The target is a ThuA-like domain-containing protein from Gammaproteobacteria, with the sequence: MRSNLILTGGINHDFVDTAHAIADVLADAQFRSTVIDDLSEGFELLASTKFDLITLFALRWRMLDDDKYIPDRARWAYEISERDRHTLAKHVANGGGLLGLHTAAICFDTWPEWPELLGAAWVWRQTFHPPPAELLVRVVGDHALTRGLKDFLVVDELYHNLWSSPTSIPLLFADSAEDGSKQQIAFASATSTGRVVYNALGHDRDSVTTEGHARFLQRAANWCTLT

The starting design is a minibinder of 82 residues: MSTDDVPKEDLIRFVDEAQDALEAAGPKNSAEQFRAAAEAVKEALEEQSPEAREQLTRVKRQGLSPILVLNWLYHEALAAKQ

This is the structural model for those sequences.
Amino acid sequence: MRSNLILTGGINHDFVDTAHAIADVLADAQFRSTVIDDLSEGFELLASTKFDLITLFALRWRMLDDDKYIPDRARWAYEISERDRHTLAKHVANGGGLLGLHTAAICFDTWPEWPELLGAAWVWRQTFHPPPAELLVRVVGDHALTRGLKDFLVVDELYHNLWSSPTSIPLLFADSAEDGSKQQIAFASATSTGRVVYNALGHDRDSVTTEGHARFLQRAANWCTLT
Amino acid sequence: MSTDDVPKEDLIRFVDEAQDALEAAGPKNSAEQFRAAAEAVKEALEEQSPEAREQLTRVKRQGLSPILVLNWLYHEALAAKQ
């Protein structure tokens, strides 16, 4: 079994419940997952224990961009330390896999290099999403990760106008109900040593357990951990 | 890489170039907030803040896309107002 560390927590989602659903989905692909909802504890564990995969499924930043977050800042505001940035980056540099889900692209506003490590970014005042809706997720089938996967329906939030790294490879997309535009949902990146997938889906348990989405998650985890 | 060899004027130009790139391509309704962020950072450089110099030197040397630089500067300006 390959080891997976799921780092979770934040606002506006049932993160812990959904993280356990992700763990169950990946268990069917022969991953043993550890779920941690305290990022500082999770990075401490990562510094002392080797994992094959890190799954970041969290919404953690300083929360300074809107007064609506003031009531939640004491509990959920987060600034990733220089040590913890190094620990996460070193995992990928040493050939470890990284799977970023959904709100992972919003994390770590103090770390300007995070989007290049992840392959994607939420761009404040540009990126947005409508309320959850049924999406027809289209699979880009010419990548080793996606070959043989079929398009699928899922109820989720379609992130619009994400930034993607110029070296990342699109894996999933959907057409926007807002304006008909093609919106990229998932991307693969590889360095000479480490493999990274960002997937903008993952709002809740129902999304991650939808058959087509669950299969994509399994394939992404497998691809991220290929040696 | 050391921060000691990058002139302040080059860091100011780097911030100005990122702001220009955003105004050419970025969201129109947020340009004023990004402009304010760029000015706050340049003011910290004029005051010879070692922290601002170190952070900007590191970020400049990473060669990040301009929109990522401004995404980060936006949040740094919010923090400076706290």

The site is built largely from target loops. One stretch carries Arg62, Leu64 and Asp65, another runs from Trp122 to Gln126, and Trp163 lies nearby. Between them come Asp109, Thr110 and Pro112, followed by helical Glu113, Pro115 and Glu116. The binder lays its fourth helix across this surface, flanked by parts of helices 2 and 3. All structures and effects on binding described here come from calculation, not experiment. Each round edits the baseline, the best design so far.

Round 1 makes the edit Ile67Tyr in binder helix 4, and predicted affinity is essentially unchanged. The ring rests against target Val123 and Trp163, as isoleucine does. This hydrophobic patch seems to have room for a larger side chain without rewarding it.

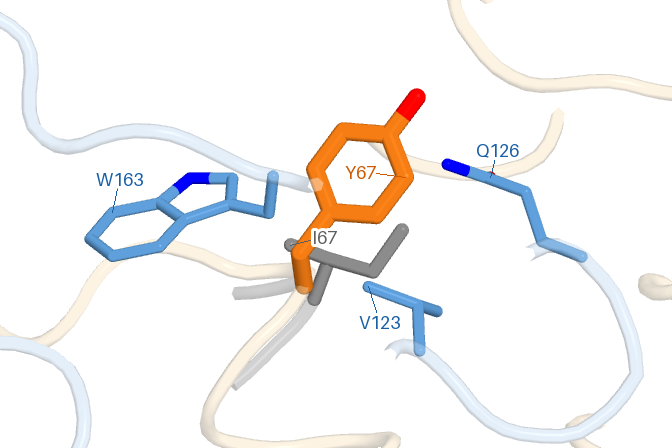
Ile67Tyr beside target Val123, Gln126 and Trp163, with the old side chain gray, the new one orange and the target's residues blue. Only one of the repeated predictions is pictured each time, with dashes for its possible hydrogen bonds; a bond that most other predictions lack is treated as absent in the text.

Round 2 pairs Leu64Met with Ser65Ala in the binder loop before helix 4, and the design ranks about the same. Methionine, another flexible hydrophobe, preserves leucine's contacts with target Pro112, Glu113 and Glu116. Alanine only grazes target Trp163, suggesting that serine's contact there is dispensable.

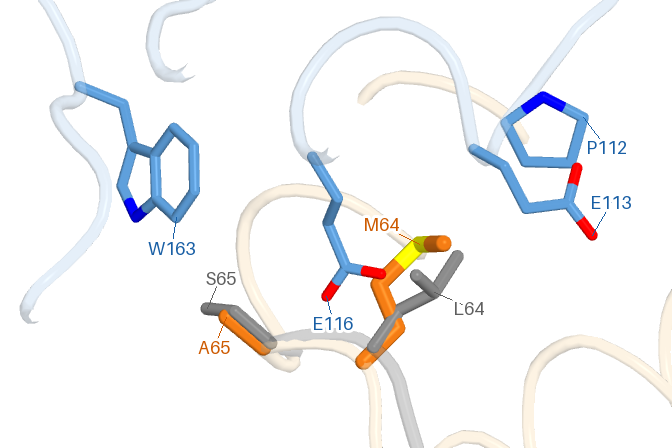
Leu64Met and Ser65Ala with target Pro112, Glu113, Glu116 and Trp163.

In round 3, Ile67Val has no appreciable predicted effect. Valine is a methylene group smaller but still reaches target Val123 and Trp163. Together with round 1, this implies a loose size requirement at binder position 67.

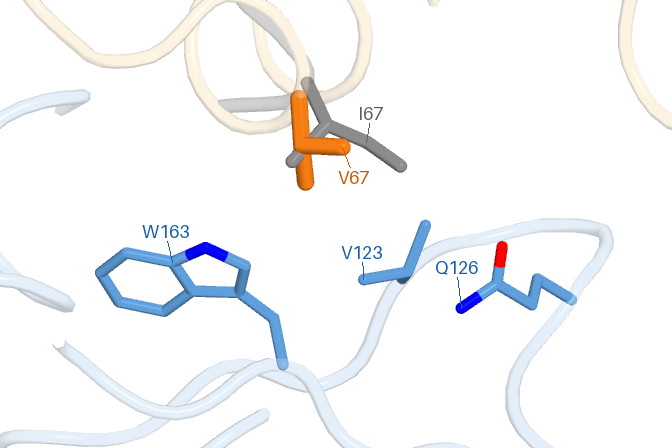
Ile67Val near target Val123, Gln126 and Trp163.

Gly63Leu, in round 4, is disfavored by the calculation. Neither residue makes a lasting contact with the target, so the contacts offer no direct explanation. Glycine can adopt backbone angles that are costly for leucine, and the binder loop leading into helix 4 may need that freedom.

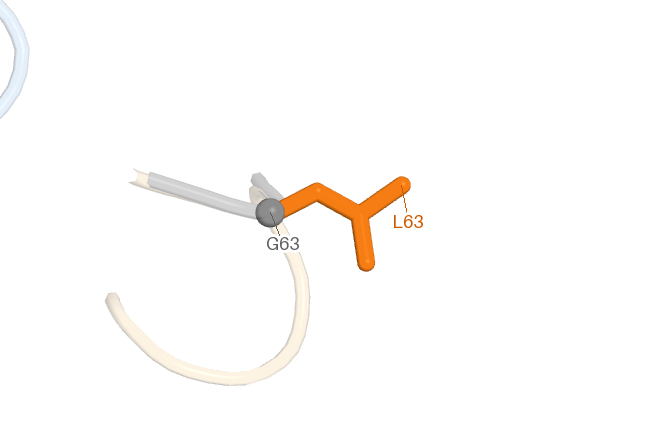
Gly63Leu, with no target residue close enough to be drawn.

Round 5 combines Leu64Tyr and Gln82Trp, and predicted binding is weaker. Tyr64 keeps the packing against target Pro112, Glu113 and Glu116 and adds a hydrogen bond to the Glu113 backbone. At the binder's C-terminus, tryptophan gives up glutamine's contact with target Leu64. Either edit could be responsible, and the extra hydrogen bond is not enough to rescue the pair.

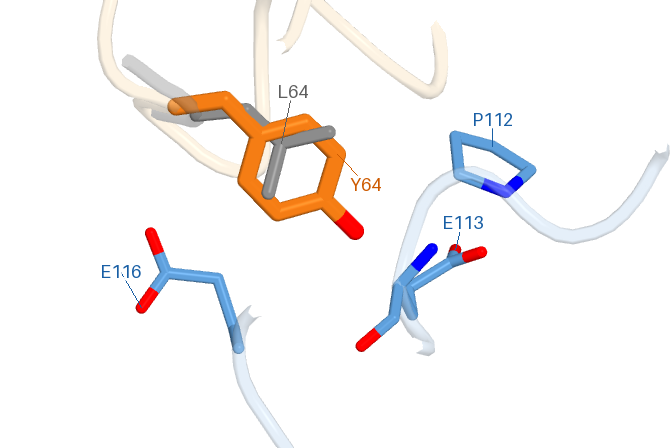
Leu64Tyr against target Pro112, Glu113 and Glu116.

With Leu78Tyr in round 6, predicted affinity holds steady. Near the end of binder helix 4, tyrosine covers target Leu64 and Asp65 just as leucine does, apparently gaining nothing from its ring or hydroxyl. The design stays as it began.

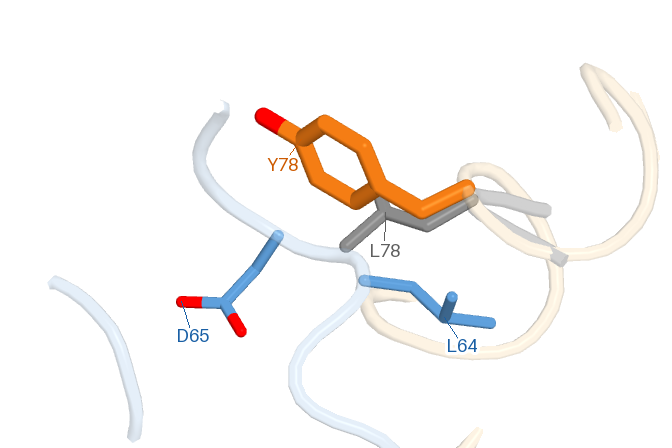
Leu78Tyr beside target Leu64 and Asp65.

Round 7 introduces Ala79Arg, which ranks level with the baseline. Alanine scarcely reaches target Arg62 and Leu64, whereas arginine lies against Arg62, bringing positive charges together. The added packing may offset the repulsion, or solvent may screen the charges.

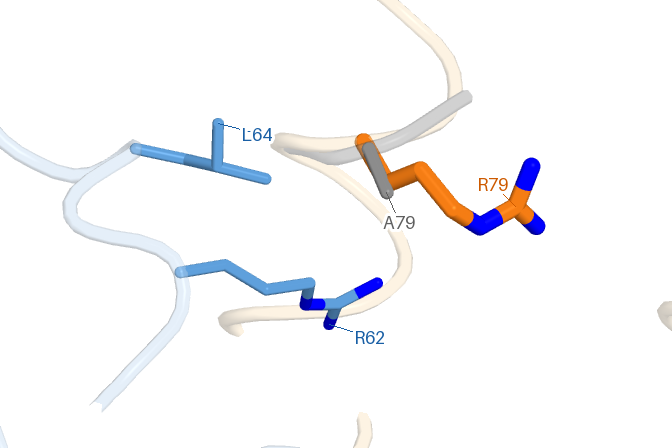
Ala79Arg near target Arg62 and Leu64.

Round 8 joins His75Asp with Leu78Phe, and predicted affinity falls steeply. The variant cannot be placed reliably on the target. In the baseline, binder His75 nestles against target Asp65, Asp109 and Trp124 and forms a backbone hydrogen bond with Arg62, so aspartate would put a negative charge among acidic neighbors. Since position 78 accepts tyrosine, His75Asp is the likelier cause, although it is not tested alone.

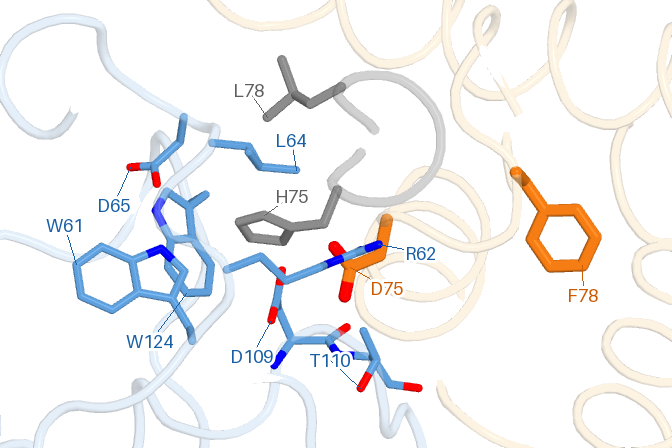
His75Asp and Leu78Phe laid onto the earlier design's pose, with target residues including Leu64, Asp65, Asp109 and Trp124.

For Glu76Gln with Ala79Ser in round 9, the predicted effect is neutral. Removing the charge at binder position 76 breaks a salt bridge with target Arg62, while Ser79 gains a hydrogen bond to that same arginine. One may compensate for the other, or the bridge may contribute little.

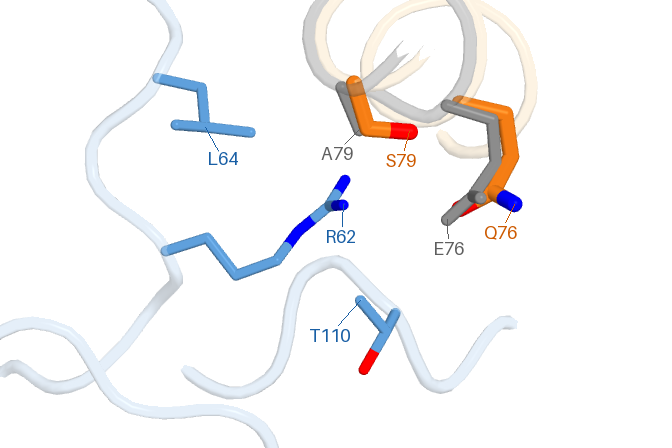
Glu76Gln and Ala79Ser around target Arg62, Leu64 and Thr110.

Round 10 places Arg58Val in binder helix 3, leaving the ranking much as it was. Arginine forms a salt bridge with target Glu113 but also sits near the positive Arg85. Valine has no stable target contact, so attraction and repulsion vanish together and perhaps cancel.

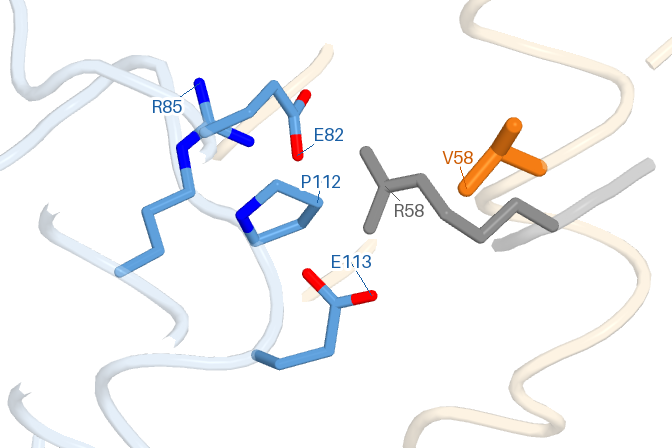
Arg58Val with target Glu82, Arg85, Pro112 and Glu113.

Leu68Lys and Glu76Met, in round 11, are strongly disfavored, and no dependable binding arrangement emerges. Binder Leu68 normally fits against target Pro115, Glu116 and Trp163. Lysine might seem to suit the glutamate, but burying its charge beside proline and tryptophan would be costly. Methionine cannot keep the salt bridge to target Arg62, yet round 9 tolerates that loss. Suspicion therefore falls on Lys68, without proof.

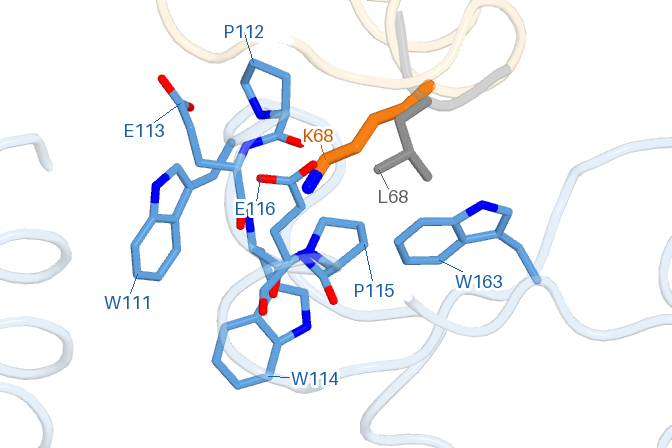
Leu68Lys laid onto the earlier design's pose, among target residues including Pro115, Glu116 and Trp163.

Round 12 tests Leu78Val with Ala79Asp, and predicted binding is about as strong as before. The shorter valine retains target Leu64 but loses Asp65, while aspartate touches Leu64 and forms a salt bridge with Arg62. Elsewhere, the bridge from binder Arg58 to target Glu113 disappears. These exchanges appear to balance, and no edit has yet been retained.

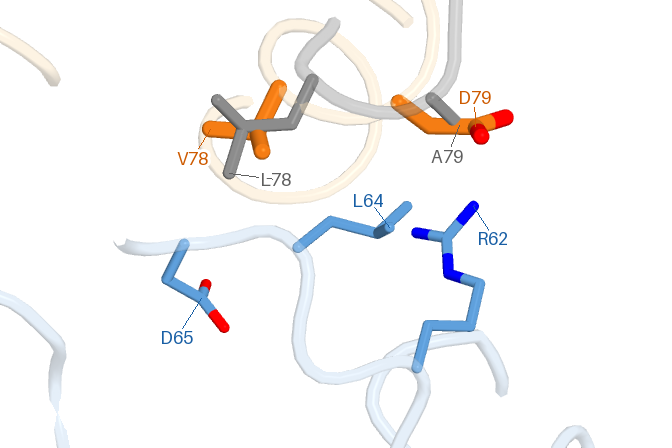
Leu78Val and Ala79Asp beside target Arg62, Leu64 and Asp65.

In round 13, Asn71Pro ranks far lower, and the model finds no trustworthy placement for the binder. Asparagine hydrogen-bonds to the backbone of target Trp122 and Trp124, which proline's side chain cannot do. Proline also lacks the amide hydrogen needed in the middle of a helix, so it probably both removes an anchor and distorts helix 4.

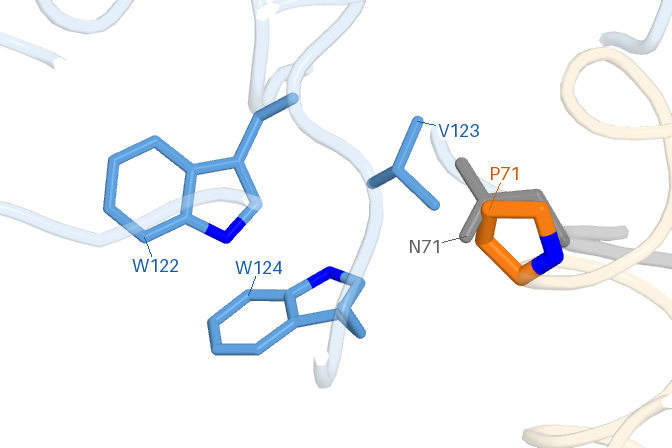
Asn71Pro beside target Trp122, Val123 and Trp124.

Round 14 brings together Gln19Met and Trp72Tyr, and predicted affinity rises sharply. Position 19, in binder helix 1, makes no persistent target contact with either side chain. Tyr72 sits on target Thr110 and Pro112 as tryptophan does, and binder Phe34 gains contact with target Val123. These modest changes do not account for so large a gain. The smaller ring may seat better, or methionine may stabilize the binder's helix, but their contributions cannot be separated. Both edits enter the baseline.

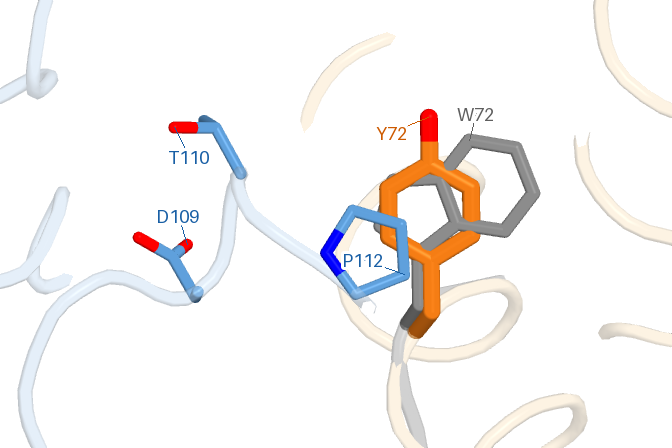
Trp72Tyr against target Asp109, Thr110 and Pro112.

The predicted effect of Gln33Met, in round 15, is positive. In the current baseline, this glutamine in binder helix 2 lies against target Arg125. Methionine keeps that contact and extends it to Trp124, while binder His75 recovers its backbone hydrogen bond with target Arg62. A flexible, nonpolar side chain plausibly suits the indole ring and the hydrocarbon stem of arginine better than an amide does. Met33 is carried forward alongside Met19 and Tyr72.

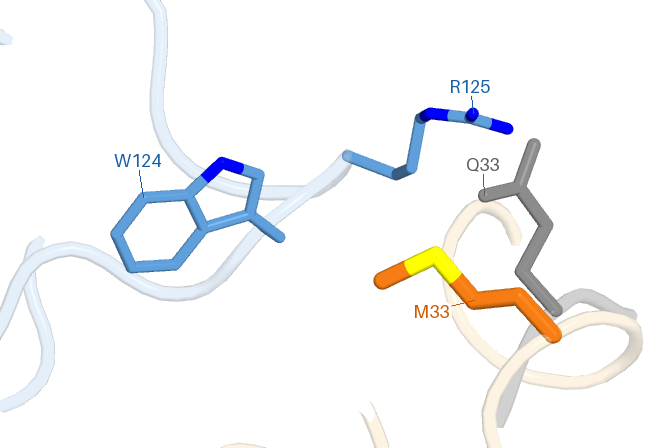
Gln33Met against target Trp124 and Arg125.

Round 16 applies Thr57Ser and His75Gly, and the design ranks lower than the new baseline. Neither residue at position 57, in binder helix 3, engages the target consistently. Gly75 preserves the backbone hydrogen bond to target Arg62 but loses the ring's packing against Asp65, Asp109 and Trp124. That loss, with glycine's poor helix propensity, is the more plausible explanation, though Ser57 may contribute. Both edits are discarded.

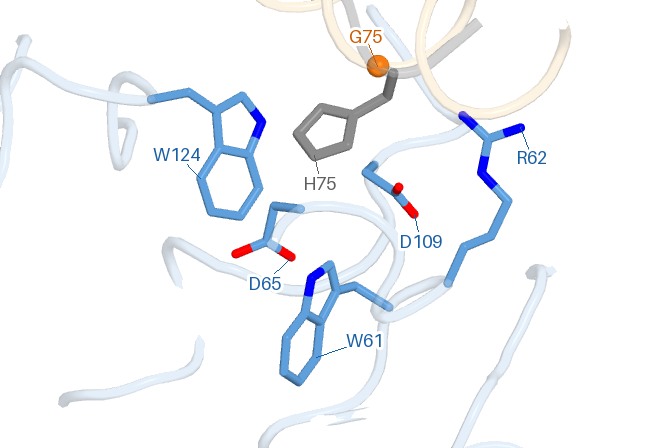
His75Gly among target Trp61, Arg62, Asp65, Asp109 and Trp124.

With Phe34Tyr and Ala79Phe in round 17, predicted affinity falls. Binder Tyr34 trades packing on target Val123 for a hydrogen bond to the Trp124 backbone. Meanwhile, binder Ser30 loses its hydrogen bonds to the backbone of target Trp124 and Gln126, and binder Pro27 leaves Gln126. Phe79 adds packing against target Arg62 and Leu64. The hydroxyl may be displacing a useful arrangement around helix 2, but a cost from the bulky Phe79 cannot be excluded.

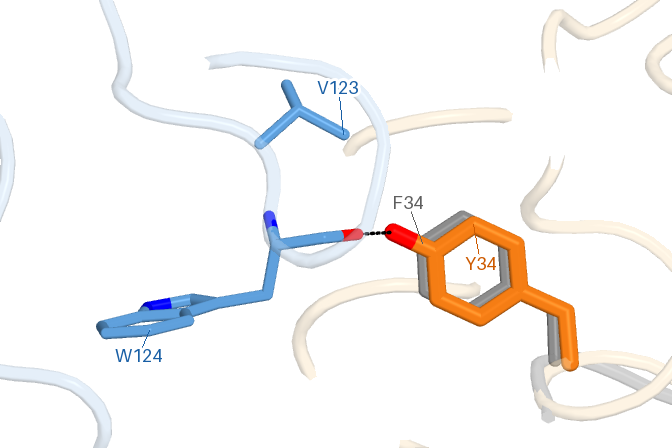
Phe34Tyr beside target Val123 and Trp124.

The best design overall is that of round 15, carrying Gln19Met, Gln33Met and Trp72Tyr. It ranks far higher than the start, and its interface is predicted with confidence. Its sequence is: MSTDDVPKEDLIRFVDEAMDALEAAGPKNSAEMFRAAAEAVKEALEEQSPEAREQLTRVKRQGLSPILVLNYLYHEALAAKQ

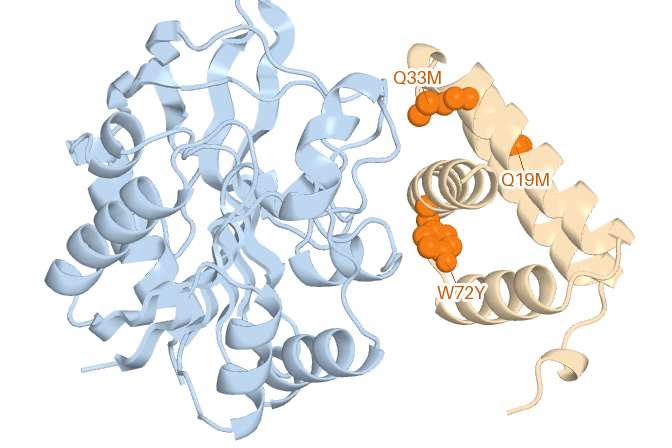
The whole final complex, with the target pale blue, the binder pale orange and the side chains that differ from the start as orange spheres.

For this target, the predictions favor an unbroken binder helix 4 with leucine at 68 against target Pro115 and Trp163, asparagine at 71 bonding to the backbone of target Trp122 and Trp124, and histidine at 75 between the target's aspartates and Trp124. Tyrosine at 72, over target Pro112, is favored in company with Met19. On binder helix 2, the preferred arrangement has methionine at 33 against target Trp124 and Arg125, phenylalanine at 34 on Val123, and Ser30 bonding to the target backbone.

Binder positions 67 and 78 accept aliphatic or aromatic side chains of varied size, and changing the charge at 58, 76 or 79 brings no predicted gain. The calculations argue against proline at 71 and against replacing Gly63 with a bulky residue. With less certainty, because the edits come in pairs, they also discourage a positive charge at 68, an acid or glycine at 75, and a hydroxyl on the ring at 34.